Q: How can a small binder grip a surface made largely of loops, where nonpolar side chains and exposed backbone lie among many positive charges? The target is the nickel-type superoxide dismutase maturation protease of an Acidobacteriota bacterium.

Target: MLIGLGLFRRVRVSGHSMSPLLNDGDEVLVNMKAYVKSAPQMGDLVLSRHPLKRDLHIIKKVERMEPDGRLHLHGINHLESTDSRSFGAVGVRSILGKVVSIVATKTS

Starting minibinder: MTPEERFRELLREALRTGNYIKYYNFRDDLLDKYENPSEEEEKEADEVWDKLYKIHLEVLEEAKREREAQ

Predicted starting complex, target first:
């Protein structure tokens, strides 16, 4: 666990949009400094602010980038939010960090 | 035209045409206005965010129904 320098946050997963990769109740480690010097890349798992729900944070995969730098964030679960267009692309400033590992898996 | 009505119109246009740039610009400009609300503005900010989220869901459902009618 790489906690202790203030660079990483432990974040609990809620919901099913990243199932089976990340399941409801899993915890992940987020590098909060990953994008200070680097842009998000396709395939990265990111912690982001939701563009329309105040104070809601989401974990999604970067699916593609708009020419203007906005990012399309997608879940990978075909049965949930992966059927598209839930909230559209988000600005890079909404990206809070990069998911770098699963810290704990809920067993129930 | 209210900001809510323009938001709805721009999102409908984006879904119909596949061109989201006007929608993204309007959405982000509108919500940036409420990023750091004064204490007096906090209630208004919450109401704007809630309304936009509801409109977003309504328009997505509307577009889904239109596609299924094809």

A: It has to cover the nonpolar patches while giving nearby polar groups suitable partners. All structures and outcomes discussed here are computed, not measured.

Q: Each variant is made from the best design so far and compared with it. What does W49D do? The binder's Trp49, in helix 3, rests against the target's Leu52, Lys53 and Arg54.

A: It is predicted to destabilize the complex severely, leaving no reliable binding mode. Aspartate might seem suited to basic neighbors, but it probably cannot replace a broad ring covering leucine and the hydrocarbon stems of lysine and arginine.

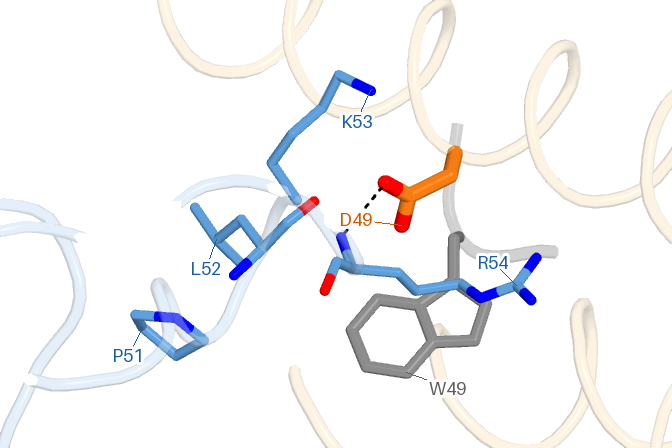
W49D beside target Leu52, Lys53 and Arg54, with the old side chain gray, the new one orange and target residues blue. Throughout, dashed lines are the polar contacts of just the one model drawn; some don't hold up in repeat predictions, and the text doesn't count them.

Q: And N25D? Asn25, in binder helix 2, hydrogen-bonds to the target's Arg70.

A: This swap is predicted to boost binding and is kept. Asp25 forms a salt bridge with Arg70, which apparently outweighs having the target's negative Asp68 nearby.

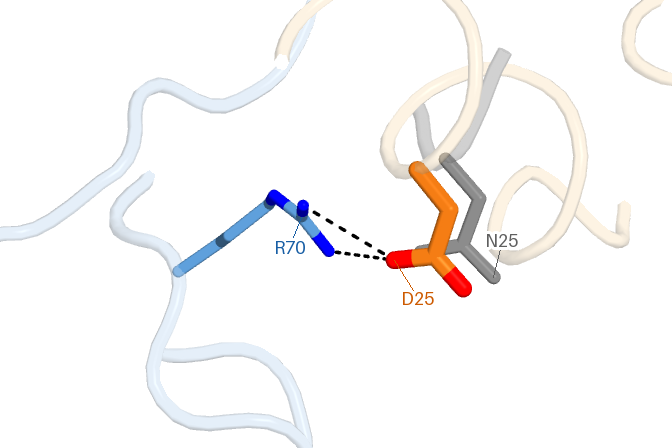
N25D beside target Arg70.

Q: Binder Tyr24 lies against target Glu66, Arg70, Gly88 and Ala89, hydrogen-bonding to Ala89's backbone and, through its own backbone, to Arg70. What about Y24F?

A: The variant is far inferior by the score and cannot be placed with confidence. Only a hydroxyl is removed, so its bond to the target backbone probably matters greatly.

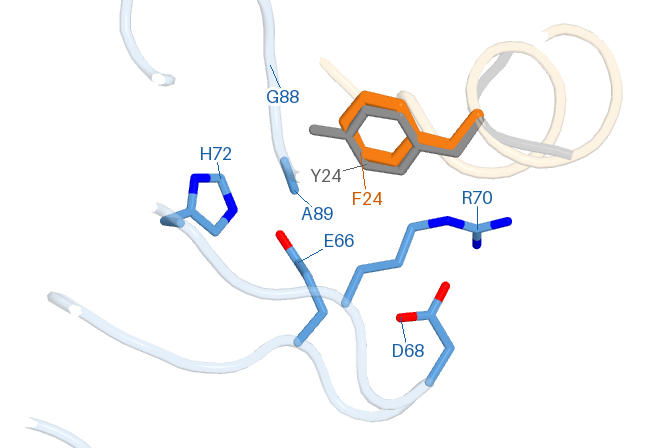
Y24F with target Glu66, Arg70, Gly88 and Ala89.

Q: What of R27E with E42S? Binder Arg27 touches target Leu52 and hydrogen-bonds to the backbone of Phe87 and Ala89, close to the like-charged Arg70. Binder Glu42 forms a salt bridge with target Arg54.

A: The pair is predicted to be strongly deleterious, and the docking becomes uncertain. Glutamate cannot donate arginine's hydrogen bonds and serine cannot form a salt bridge, so either loss could be responsible.

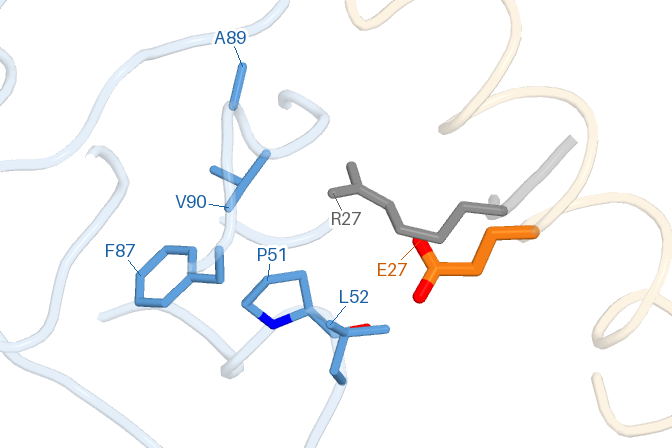
R27E overlaid on the earlier pose, with target Leu52, Phe87 and Ala89.

Q: His56, in binder helix 3, sits against target Leu52 and Phe87. How does H56L fare?

A: It is predicted to diminish binding, and no dependable pose emerges. Nonpolar neighbors do not guarantee that leucine fits; histidine's particular shape or polarity may be needed.

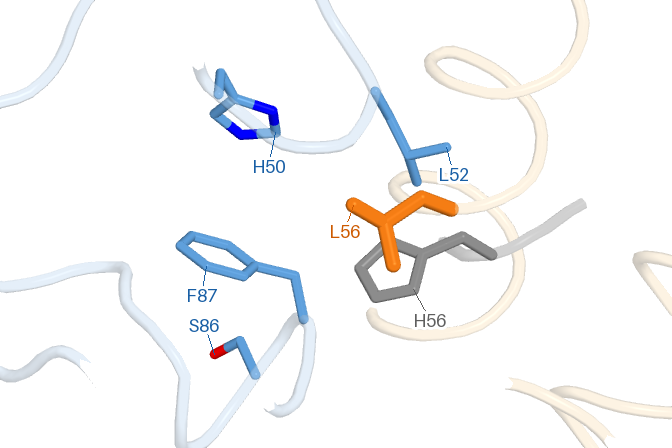
H56L with target Leu52, Ser86 and Phe87.

Q: What about R27G, at the arginine that touches target Leu52 and binds the Phe87 and Ala89 backbone?

A: Alone, this swap is predicted to destabilize the complex greatly, with no trustworthy pose. Arginine's packing and hydrogen bonds seem worth far more than any repulsion from target Arg70, though glycine may also weaken the helix.

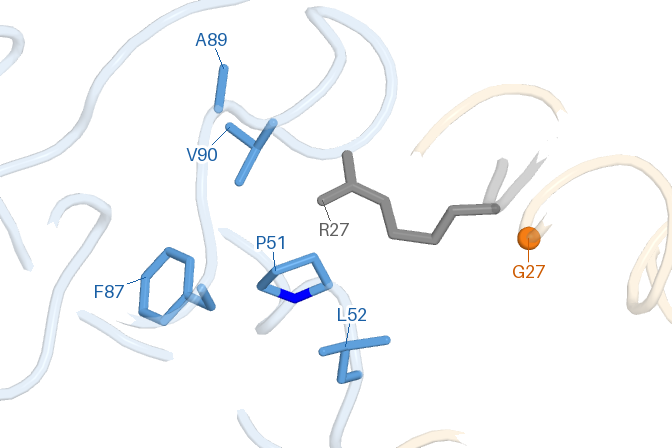
R27G overlaid on the earlier pose, with target Leu52, Phe87 and Ala89.

Q: Consider E35R with W49F. Glu35, in a binder loop, forms a salt bridge with target Arg49, while Trp49 covers target Leu52, Lys53 and Arg54.

A: The variant is superior by the score, and both swaps carry forward. Phe49 keeps all three contacts, suggesting a smaller ring suffices, and binder Ala45 now meets Arg54. Yet Arg35 sits near target Arg49 and Arg93, and binder Asp46 near target Asp55, all like-charge pairings. The contacts do not clearly explain the gain or say which swap provides it.

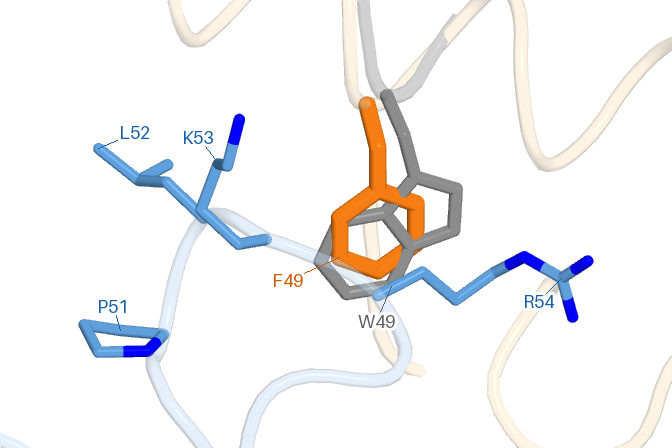
W49F with target Leu52, Lys53 and Arg54.

Q: And R27E with A45V? Arg27 still binds the target's Phe87 and Ala89 backbone, and Ala45 rests on target Arg54.

A: They are predicted to diminish binding sharply, leaving the pose unresolved. Losing Arg27 could be enough, so this says little about valine.

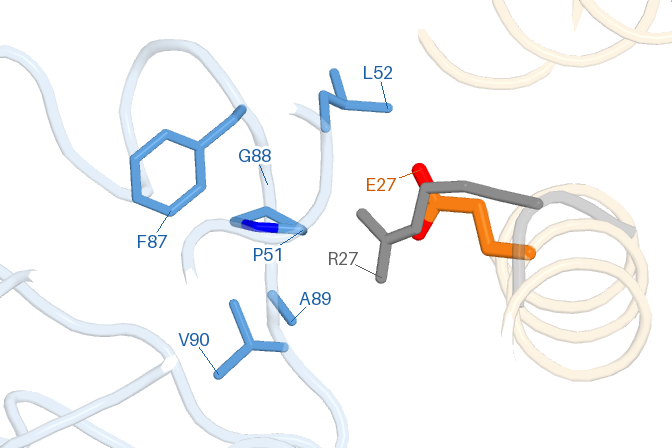
R27E overlaid on the earlier pose, with target Leu52, Phe87 and Ala89.

Q: Binder Pro37, in a loop, grazes target Arg54, and Leu60, in helix 3, contacts target Ser86. What do P37W and L60Y do?

A: Together they are predicted to be highly deleterious. Trp37 finds no lasting partner, and Tyr60 only skims target Arg85 and Ser86. The added bulk seems to buy no packing, and losing proline may also disturb the loop.

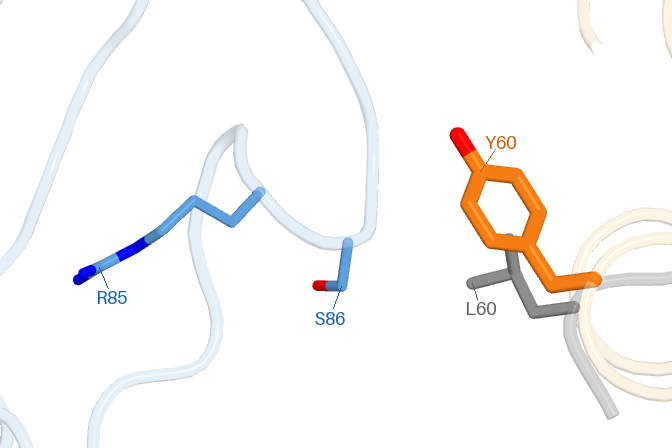
L60Y with target Arg85 and Ser86.

Q: What about Y24N, L31F and E42K? Tyr24 covers target Arg70, Gly88 and Ala89 and bonds to Ala89's backbone. Leu31 brushes target Pro51 and Leu52, and Glu42 pairs with target Arg54.

A: This variant is much inferior by the score, with no credible docking. Removing the tyrosine ring, enlarging a side chain and facing Arg54 with a positive charge could each contribute.

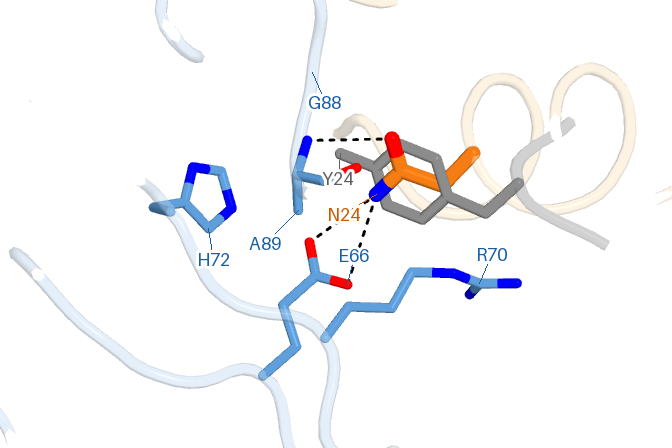
Y24N with target Arg70, Gly88 and Ala89.

Q: And R27S with Y34H? Arg27 touches target Leu52 and binds the Phe87 and Ala89 backbone, while Tyr34 only just reaches target Arg54.

A: The pair is predicted to destabilize the complex heavily, and its placement is unreliable. Serine is probably too short to make arginine's bonds, although histidine may share the blame.

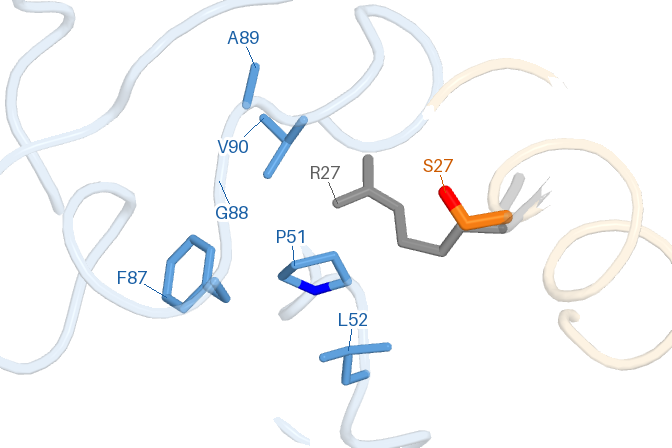
R27S overlaid on the earlier pose, with target Leu52, Phe87 and Ala89.

Q: The binder's own Leu52, in helix 3, has no persistent target contact. What does L52I do?

A: It is predicted to be beneficial and is retained. Ile52 lightly touches the target's Leu52, and binder Leu31 now packs there too. Binder Arg35 also no longer sits near target Arg93. The benefit may come indirectly, through repacking of the helices.

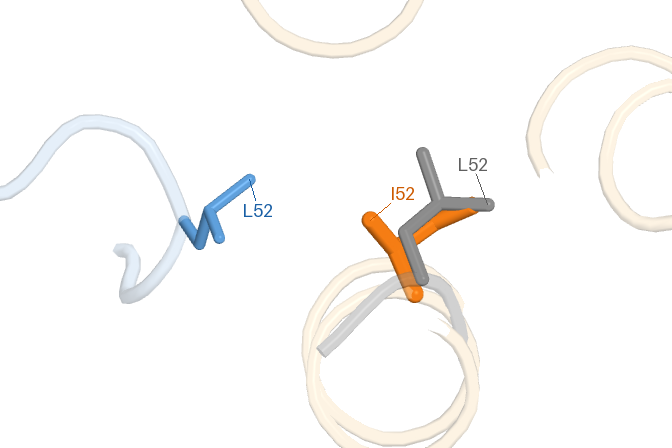
Binder swap L52I beside the target's Leu52.

Q: How about L15V with D32E? Leu15, in helix 1, makes no regular contact with the target, and Asp32 forms a salt bridge with target Arg93.

A: The pair is predicted to be neutral and is not kept. Val15 stays off the interface, while Glu32 pairs with target Arg49 instead, plausibly an even trade of salt bridges.

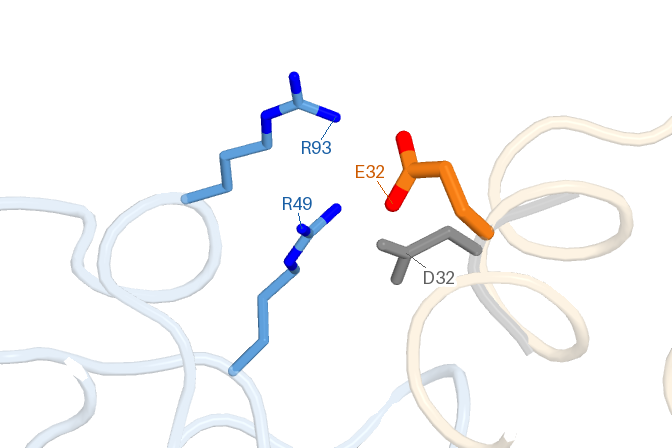
D32E with target Arg49 and Arg93.

Q: What of R6E, D32E and D46N? Arg6 has no stable target contact, Asp32 pairs with target Arg93, and Asp46 pairs with target Arg54 but lies near target Asp55.

A: The combination is predicted to stabilize the complex and becomes the best design so far. Asn46 hydrogen-bonds to Arg54 without repelling Asp55. Glu32 only brushes target Arg49 and Arg93, and Glu6 stays off the interface. Binder Leu31 shifts from target Leu52 to Arg49 and Pro51, binder Arg27 also reaches Pro51, and Phe49 loses target Lys53. Less repulsion and altered packing may help, but no single swap can be credited.

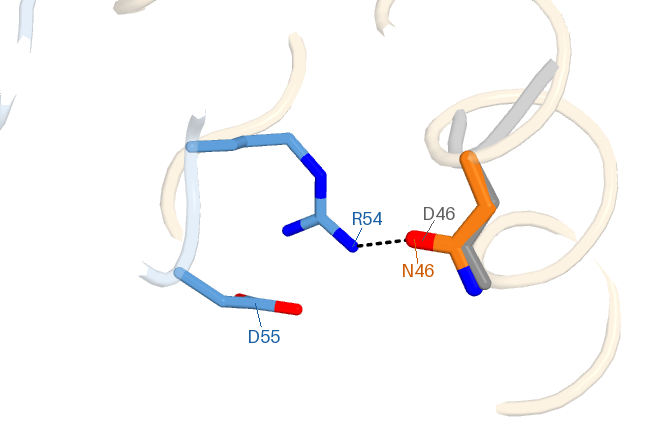
D46N with target Arg54 and Asp55.

Q: Binder Arg35 now lies against target Arg49, despite their like charges, and hydrogen-bonds to target Arg93's backbone. What about R35Q?

A: It is inferior by the score. Gln35 scarcely reaches Arg49, and binder Leu31 loses its contact there, although binder Glu32 gains a salt bridge with Arg93. Arginine's reach and backbone bond probably outweigh its charge penalty.

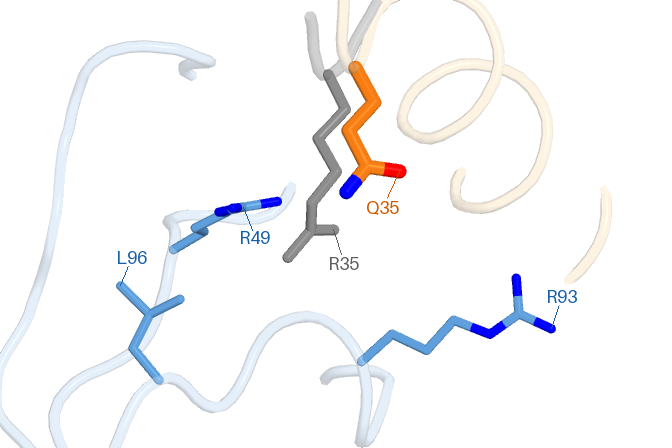
R35Q with target Arg49 and Arg93.

Q: And Y24N, R35E and H56Y together? Tyr24 covers target Arg70, Gly88 and Ala89, and Arg35 meets target Arg49 and Arg93. His56 touches target Leu52 and Phe87 and now hydrogen-bonds to Ser86.

A: They are predicted to diminish binding. The binder shifts: Asn24 holds only Arg70, Glu35 pairs with Arg93, and Tyr56 adds target Thr82 to its contacts. Binder Tyr20 and Tyr23 gain hydrogen bonds to the target backbone, but these apparently cannot offset the losses, including packing by binder Leu31 and Ala45.

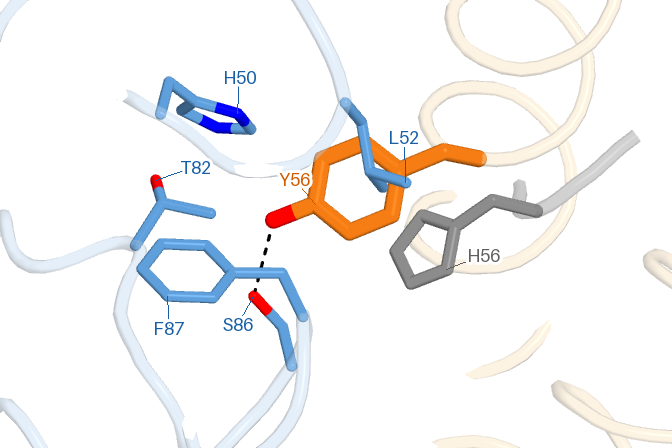
H56Y with target Leu52, Thr82, Ser86 and Phe87.

Q: What does H56Y do alone, given histidine's contacts with target Leu52, Phe87 and Ser86?

A: It is predicted to be deleterious. Tyr56 keeps those partners, and binder Tyr23 and Glu32 gain polar contacts. However, binder Leu31 and Arg35 stop packing on target Arg49, and Arg35 loses its backbone bond. The larger ring may nudge the binder out of position, weakening a distant patch.

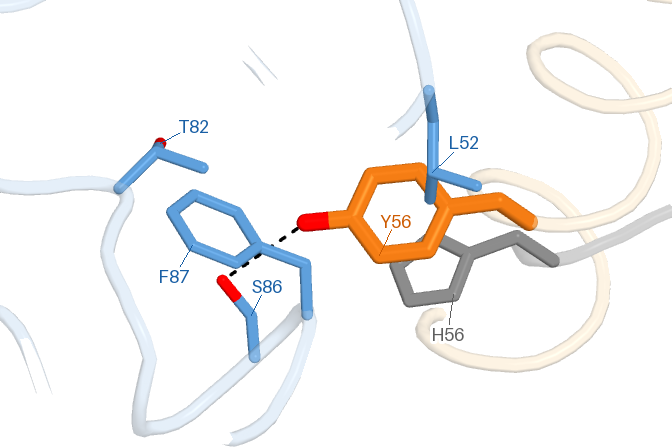
H56Y with target Leu52, Ser86 and Phe87.

Q: Binder Asp28 forms a salt bridge with target Arg70, and Phe49 covers target Leu52 and Arg54. How do D28L and F49I fare?

A: They are predicted to destabilize the complex greatly, leaving no convincing pose. The lost salt bridge, the lost flat ring or both could be the cause.

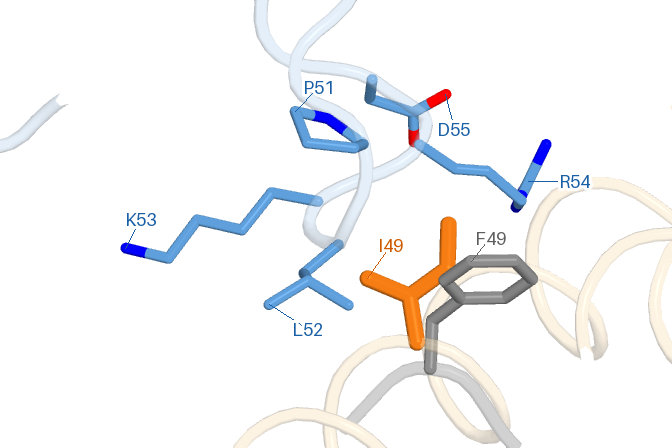
F49I overlaid on the earlier pose, with target Leu52, Lys53 and Arg54.

Q: What about P37Q, A45E and H56S? Pro37 grazes target Arg54, Ala45 rests on it, and His56 contacts target Leu52, Ser86 and Phe87.

A: The variant is far inferior by the score and cannot be docked reliably. Serine probably leaves a gap where histidine sat, though the other swaps may contribute.

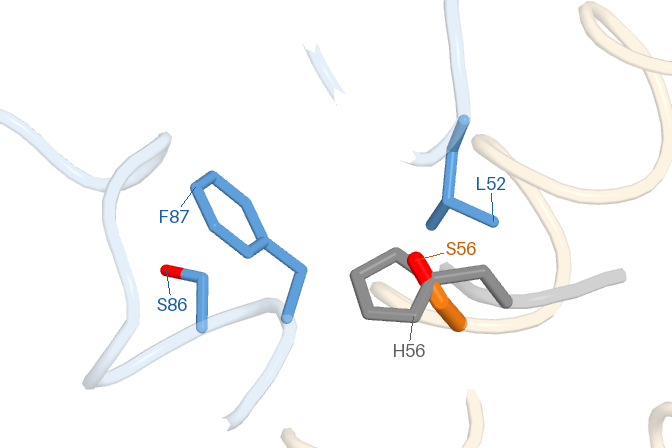
H56S with target Leu52, Ser86 and Phe87.

Q: Which design is best overall?

A: The one carrying R6E, N25D, D32E, E35R, D46N, W49F and L52I. It is far superior to the start by the score, and its interface is predicted with confidence.

Final design: MTPEEEFRELLREALRTGNYIKYYDFRDDLLEKYRNPSEEEEKEANEVFDKIYKIHLEVLEEAKREREAQ

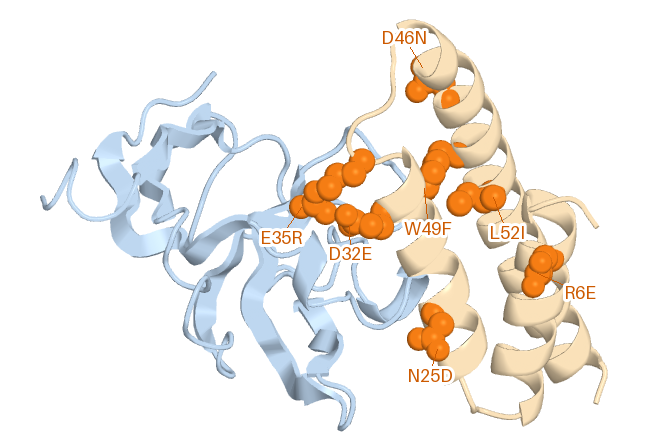
The final complex, with the target pale blue, the binder pale orange and side chains that differ from the start as orange spheres.

Q: What does this target want from a binder?

A: The predictions favor hydrogen bonds to its exposed backbone: from binder Tyr24 to Ala89, from Arg27 to Phe87 and Ala89, and from Arg35 to Arg93. They favor an aromatic ring at binder position 49 over the target's Leu52 and Arg54, and histidine at 56 against its Leu52, Ser86 and Phe87.

Acidic side chains at binder positions 25 and 28 suit target Arg70, with the clearest evidence at 25. Binder Glu42 and neutral Asn46 hold target Arg54, though neither is tested alone.

The predictions disfavor removing Tyr24's hydroxyl, replacing Arg27 or His56, putting aspartate at 49, and adding bulk at 37 and 60 together. They also warn against designing by charge alone, since binder arginines near the target's own appear to earn their place through packing and backbone bonds.